A minibinder for a DUF4177 protein from Spartinivicinus

An arginine stands on a helix of the target, a DUF4177 domain-containing protein from Spartinivicinus, offering both a positive charge and a long hydrocarbon stem. Nearby strands and loops complete the site for an 81-residue minibinder. All structures and binding effects described here are inferred by computation, not observed in experiments.

Target sequence: MHKIVYTSIKTITVLLLFITPFAQAHDSVQELAYCEAEPDGRNPDCYNISDRRRINSNLRDMLDDGWQLTSVVANSTTGLNYFYFTRLRE

Starting binder: SRLRDAAIEIHEKYPGTVVSRPRDPDAVDSVELKQVRPLPGGRSQVTFFVDDEDGPLLVVGQGVDDADAERLRAAAAEAAQ

Computed backbone of the complex, before any changes:
């Protein structure tokens, strides 16, 4: 569906303004990320799993940017924790 | 403050809290409630930042009952005024 719509963008713009208010809610896409950090959250190293990119952030900023902390998993070998986050994108 | 006291109580009351311990409750400069996420069974996960002389520490309480979660929300709303 999205592919076809893009190719007609100039013509469809006016039509979209008339068709909906919102029949269709956008499907929310859940993004997944984690930060590996000390148990108290210091020195985080963060990674967006959904797009396979590093996030230059920290745990406070992740929460401020709309991420929800869902789980914390200890790695007993390294002494660090994985802090897992999810976020709904449009 | 009520939020500070409530955060310390949550940390002490709920086993399995992911610990960033305030080393001294009297040394805590501020507390910021970041998240109250509902869990199955009428419980919540709560996430705070606690600032002390060593900087921000993360505290996560798991399985917080509804009464305690509501007290935290109310205390955070009061602190935001």

Each mutant is made from, and compared with, the baseline, meaning the best design so far. Edits always refer to the binder.

Mutant 1. The edits are p.Lys34Arg, p.Gln35Arg, p.Asp51Ala and p.Gly55Ala. On the binder's first strand, Lys34 forms a salt bridge with target Asp64, and Gln35 hydrogen-bonds to the backbone of target Leu69. Binder Asp51 pairs with target Arg60, while Gly55 grazes target Arg42. Computed binding goes down sharply, and the baseline stands. No reliable complex emerges. Removing an acid and adding positive charge near Arg60 may be responsible, but the edits cannot be separated.

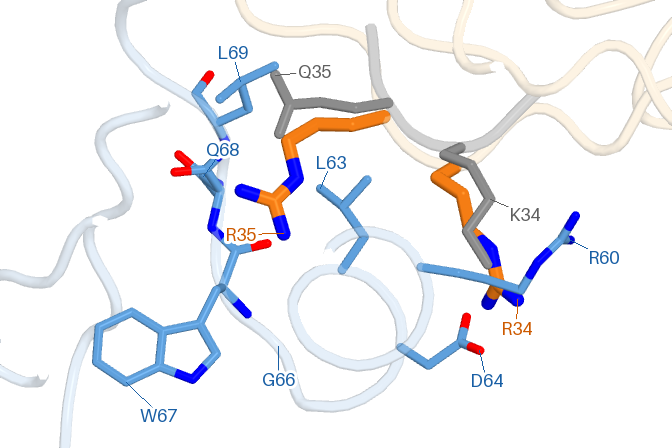
Edits p.Gln35Arg and p.Lys34Arg laid onto the earlier pose, with old side chains gray, new ones orange and target residues, including Arg60, Asp64 and Leu69, blue. Only one of the repeated predictions is pictured each time, with dashes for its possible hydrogen bonds; some don't hold up in repeat predictions, and the text doesn't count them.

Mutant 2. Here p.Glu32Asp, p.Pro56Glu, p.Leu57Phe and p.Ala67Glu come together. Binder Glu32 pairs with target Arg60 but lies near the like-charged target Asp64. On the third strand, Pro56 only brushes the target and Leu57 rests against target Asp40 and Arg42; helical Ala67 makes no lasting contact. The mutant is predicted to bind more tightly and becomes the baseline. Asp32 keeps its salt bridge without crowding Asp64, Glu56 adds a bridge to Arg60, Phe57 covers the same loop residues, and Glu67 stays clear. Better charge matching is a plausible cause, though no edit is isolated.

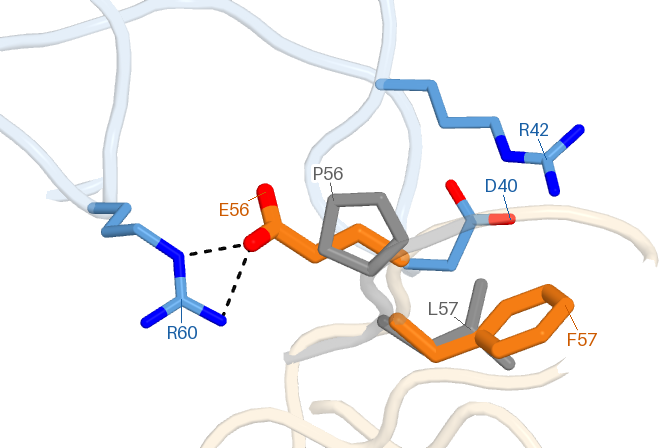
Edits p.Leu57Phe and p.Pro56Glu beside target Asp40, Arg42 and Arg60.

Mutant 3. The edits p.Gln35Asn and p.Glu56Asp each shorten a side chain by one carbon. Binder Gln35 lies against target Gln68 and Leu69, and Glu56 reaches target Arg60. Predicted binding is much weaker, so both are discarded. The model finds no dependable pose. The chemical groups are unchanged, which suggests that reach matters at one or both positions.

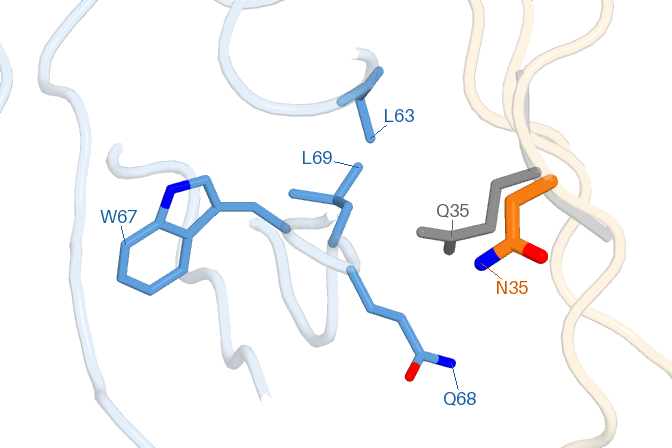
Edit p.Gln35Asn near target Gln68 and Leu69.

Mutant 4. The edits p.Pro15Ala and p.Ser20Thr fall in the binder's first helix and the following loop, where neither old residue now touches the target consistently. Computed binding goes up, and both are carried forward. Thr20 brushes target Pro39 and Asp40, binder Val19 gains contact with target Val72, and Ala15 remains off the interface. The pair may settle the loop closer to the target.

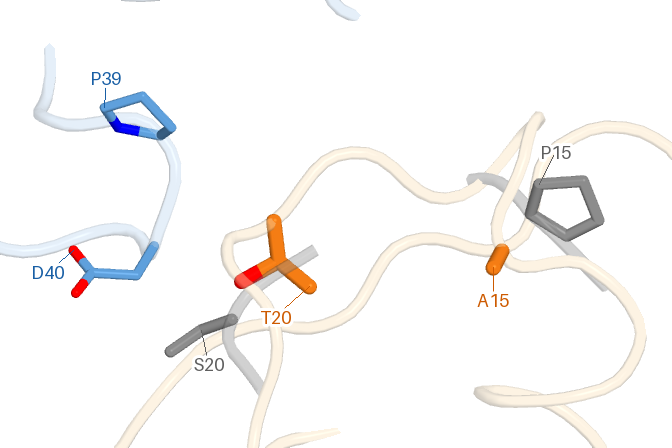
Edits p.Ser20Thr and p.Pro15Ala, with target Pro39 and Asp40.

Mutant 5. The next pair is p.Phe49Arg and p.Leu58Val. Phe49, on the binder's second strand, lies against target Leu59 and Arg60. Binder Leu58 touches target Phe83 and shares a backbone hydrogen bond with target Asp40. This mutant is predicted to bind far more weakly and is set aside. Its placement is uncertain. Arginine would bring like charge to Arg60, and valine might fall short of Phe83.

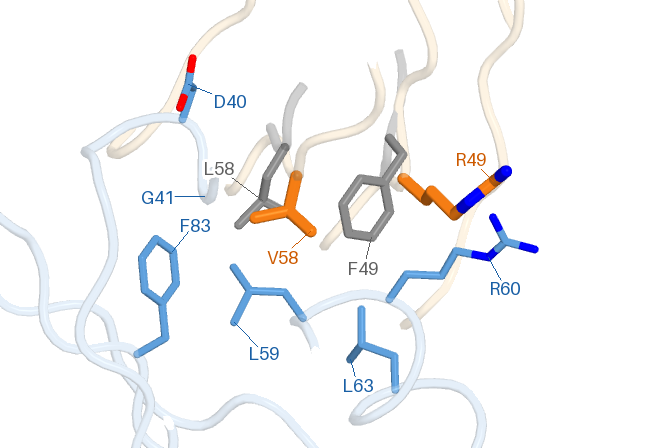
Edits p.Leu58Val and p.Phe49Arg near target Asp40, Leu59, Arg60 and Phe83.

Mutant 6. The edits p.Ile8Val, in the first helix, and p.Gly61Leu, in the third strand, replace residues with no steady target contact. Tighter binding is predicted, making this the baseline. Neither new residue engages the target, and binder Arg37 loses its hydrogen bond to the backbone of target Leu69. The contacts do not explain the gain.

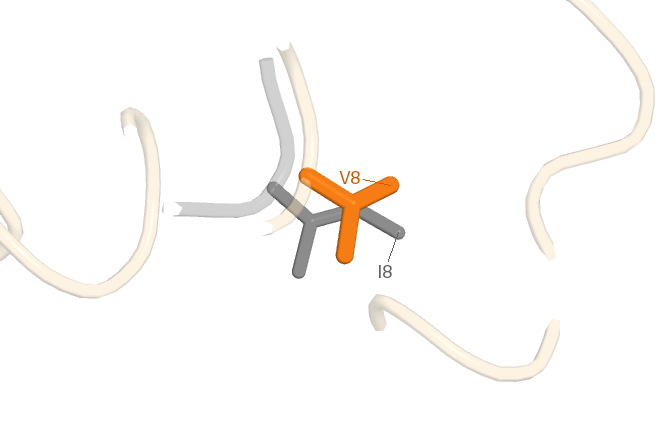
Edit p.Ile8Val, with no target residue close enough to draw.

Mutant 7. This mutant combines p.Val19Ile, p.Asp32Glu, p.Gln35Glu and p.Leu58Tyr. Binder Val19 touches target Val72, Asp32 pairs with target Arg60, Gln35 bonds to the backbone of target Leu69, and Leu58 contacts target Gly41 and Phe83. Computed binding falls steeply, and nothing is kept. No convincing pose remains. The starting design accommodated Glu32, so likelier causes include Glu35, which lacks glutamine's side-chain hydrogen-bond donor, and the bulk of Tyr58.

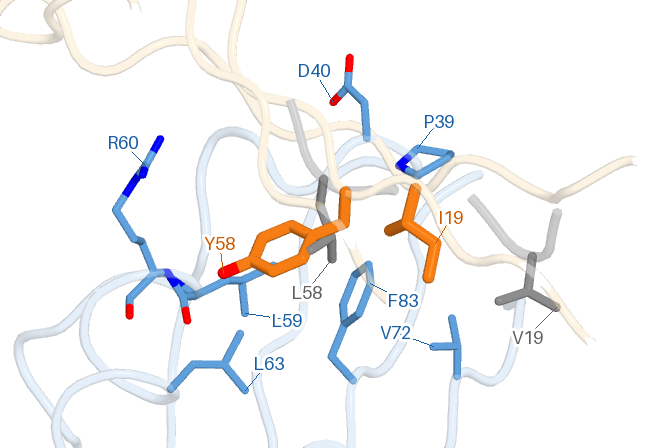
Edits p.Leu58Tyr and p.Val19Ile laid onto the earlier pose, near target Pro39, Asp40, Val72 and Phe83.

Mutant 8. The edits are p.Phe49Lys and p.Asp54Tyr. Binder Phe49 covers target Leu59 and Arg60, while Asp54, in a loop, hydrogen-bonds through its backbone to target Arg42. The prediction is for much weaker binding, leaving the baseline unchanged. The complex cannot be modelled with confidence. As in mutant 5, a positive side chain replaces the ring beside Arg60, though again alongside another edit.

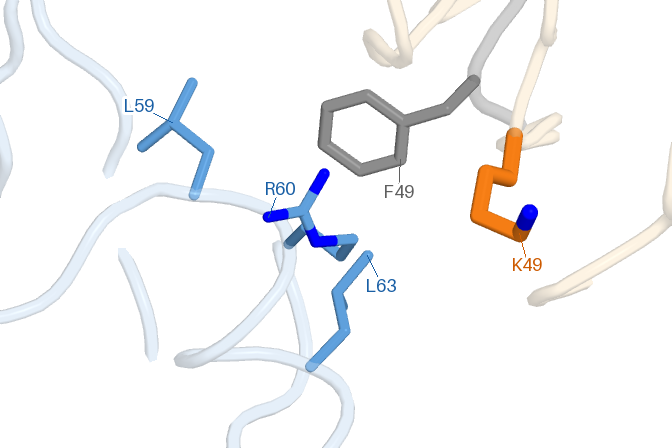
Edit p.Phe49Lys facing target Leu59, Arg60 and Leu63.

Mutant 9. The edits p.Asp54Gln and p.Gly55Ala alter neighbors that both meet target Arg42, the first by a backbone hydrogen bond and the second only lightly. Computed binding goes down, and the pair is dropped. Neither new residue holds a contact. The turn may depend on glycine's flexibility, or on an acid near Arg42.

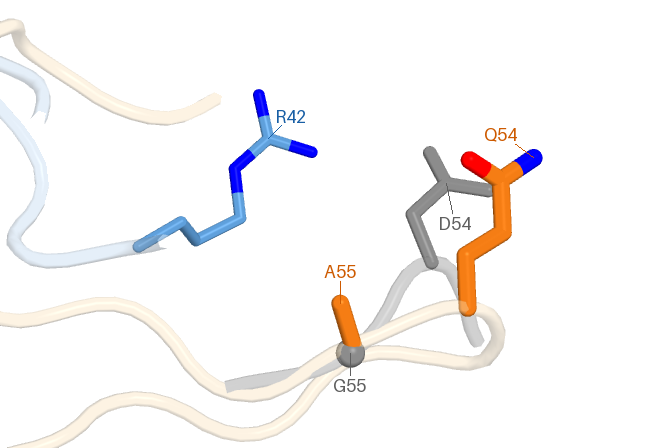
Edits p.Asp54Gln and p.Gly55Ala near target Arg42.

Mutant 10. Now p.Asp54Tyr is made alone, at the residue whose backbone bonds to target Arg42. The mutant is predicted to bind more weakly, so Asp54 stays. The bond survives, while binder Arg37 gains a hydrogen bond to the backbone of target Leu69 and binder Gln45 switches from Leu69 to target Thr70. Aspartate's charge or its suitability for turns may be what is missed. Because this loss is milder than in mutant 8, p.Phe49Lys probably contributed there.

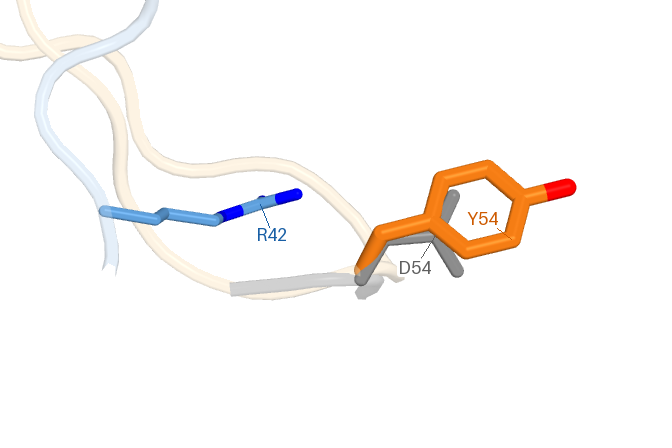
Edit p.Asp54Tyr beside target Arg42.

Mutant 11. The edits are p.Lys13Arg, p.Gln35Asn, p.Phe49Val and p.Glu56Tyr. Binder Lys13 has no regular target contact, whereas Gln35 holds target Leu69, Phe49 covers target Leu59 and Arg60, and Glu56 pairs with Arg60. A large drop in computed binding rules out the set. With no trustworthy pose, the cause is unresolved; shorter reach, lost packing and a missing salt bridge could all contribute.

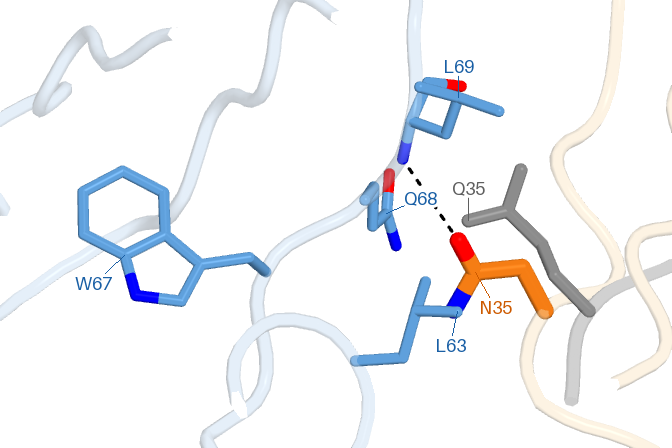
Edit p.Gln35Asn near target Leu63, Gln68 and Leu69.

Mutant 12. The single edit p.Val19Gln replaces a binder loop residue that rests on target Val72. Computed binding goes up, and this becomes the baseline. Gln19 lies against target Pro39 and hydrogen-bonds to target Asn81, although binder Thr20 loses contact with target Phe83. The longer side chain probably helps by reaching a polar partner that valine cannot bond to.

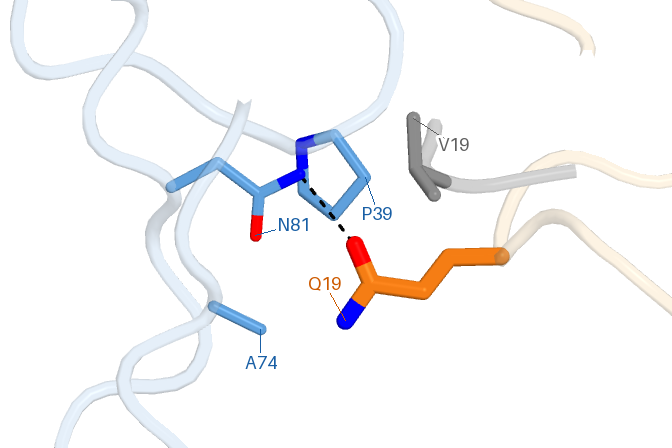
Edit p.Val19Gln near target Pro39, Ala74 and Asn81, with the old binder laid onto the new pose.

Mutant 13. The edit p.Lys34Phe removes a lysine that lies along target Arg60 and Leu63 and pairs with target Asp64, despite sitting near Arg60's like charge. The mutant is predicted to bind much more weakly, and Lys34 is retained. The ring touches the same residues but cannot form the salt bridge. Binder Asp51 also loses its bridge to Arg60, and Gln19 its bond to target Asn81. Packing apparently cannot replace the charge pair.

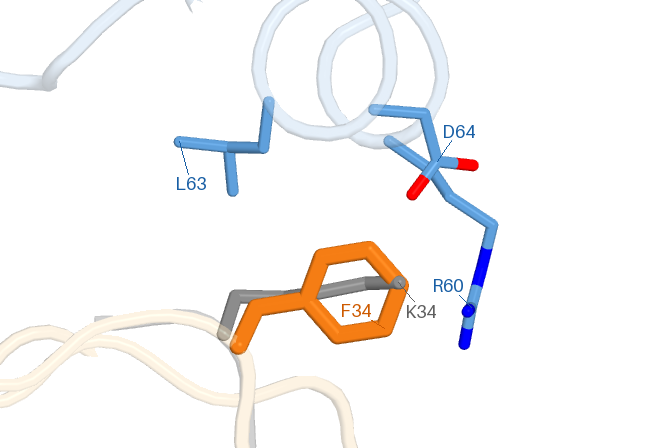
Edit p.Lys34Phe against target Arg60, Leu63 and Asp64.

Mutant 14. The edit p.Glu56Arg reverses the charge of a residue that lies against target Arg60 and forms a salt bridge with it. Computed binding goes down a long way, so Glu56 stays. Arg56 still touches Arg60, now like charge against like, and binder Asp51 loses its bridge as well. Repulsion probably disrupts the acidic cluster around the target's arginine.

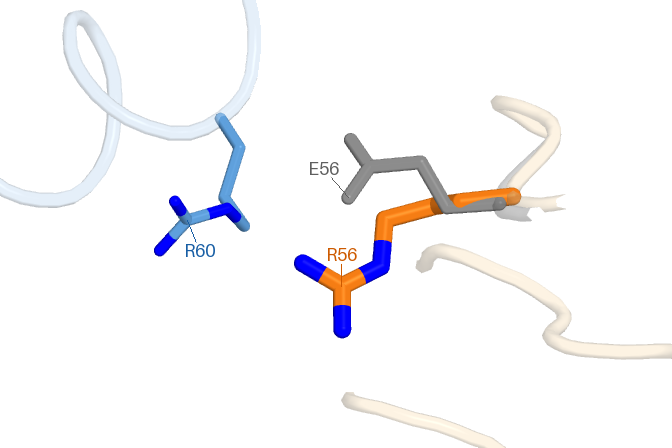
Edit p.Glu56Arg next to target Arg60.

Mutant 15. The edits are p.Lys34Gln and p.Val60Ala. Binder Lys34 pairs with target Asp64, and binder Val60, on the third strand, sits against target Leu69 and Val72. Far weaker binding is predicted, and neither edit is adopted. Gln34 keeps only its contact with target Leu63, Ala60 scarcely reaches its partners, and binder Gln45 loses its bond to Leu69. The missing salt bridge echoes mutant 13, but thinner hydrophobic packing may share the blame.

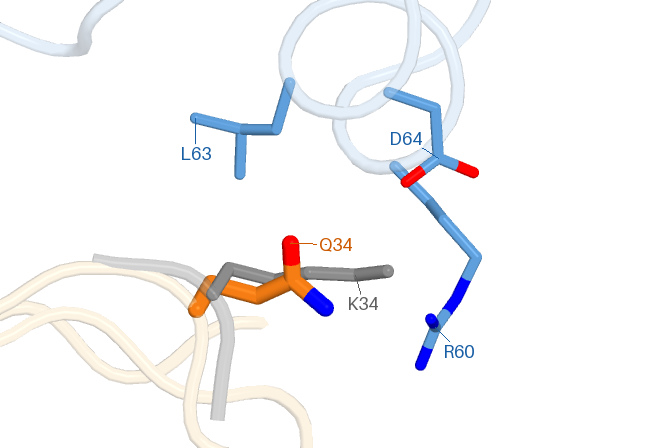
Edit p.Lys34Gln near target Arg60, Leu63 and Asp64.

Mutant 16. This mutant joins p.Asp51Ser, p.Asp54Ile, p.Leu58Gln and p.Val60Glu. Binder Asp51 pairs with target Arg60, Asp54 grazes target Arg42, Leu58 contacts target Asp40, Gly41 and Phe83, and Val60 meets target Leu69 and Val72. Computed binding drops heavily, and the baseline holds. No pose is well supported. Removing acids near the arginines and placing polar groups on a hydrophobic surface are both plausible causes.

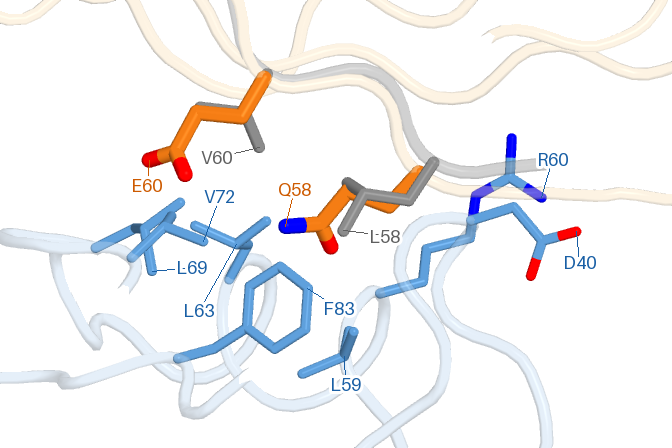
Edits p.Leu58Gln and p.Val60Glu laid onto the earlier pose, near target Asp40, Leu69, Val72 and Phe83.

The best design is mutant 12, which is predicted to bind much more tightly than the start, with a confidently modelled interface. It carries p.Ile8Val, p.Pro15Ala, p.Val19Gln, p.Ser20Thr, p.Glu32Asp, p.Pro56Glu, p.Leu57Phe, p.Gly61Leu and p.Ala67Glu.

Final binder: SRLRDAAVEIHEKYAGTVQTRPRDPDAVDSVDLKQVRPLPGGRSQVTFFVDDEDGEFLVVLQGVDDEDAERLRAAAAEAAQ

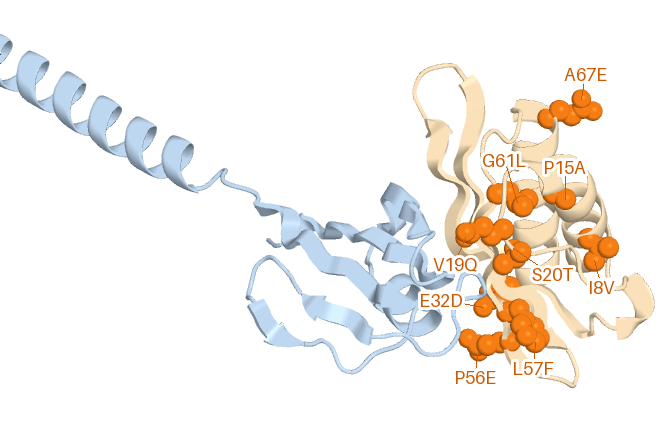
The final complex, with the target pale blue, the binder pale orange and side chains that differ from the start as orange spheres.

The predictions favor a binder that surrounds target Arg60 with acids, here Asp32, Asp51 and Glu56, and sets Phe49 against that arginine and target Leu59. They favor lysine at binder position 34 to pair with target Asp64, and glutamine at 19 to reach target Asn81. Binder Gln35, Arg37 and Gln45 supply hydrogen bonds to the backbone of target Leu69 and Thr70. Hydrophobic Phe57, Leu58 and Val60 cover the target's Asp40 loop, Phe83, Leu69 and Val72.

The clearest things to avoid, judged by single edits, are a positive charge at binder position 56, an aromatic ring in place of Lys34 and, less severely, tyrosine in place of Asp54. On the weaker evidence of combined edits, the predictions also disfavor shortening or charging binder Gln35, replacing Phe49 or Gly55, and making Leu58 or Val60 smaller or polar.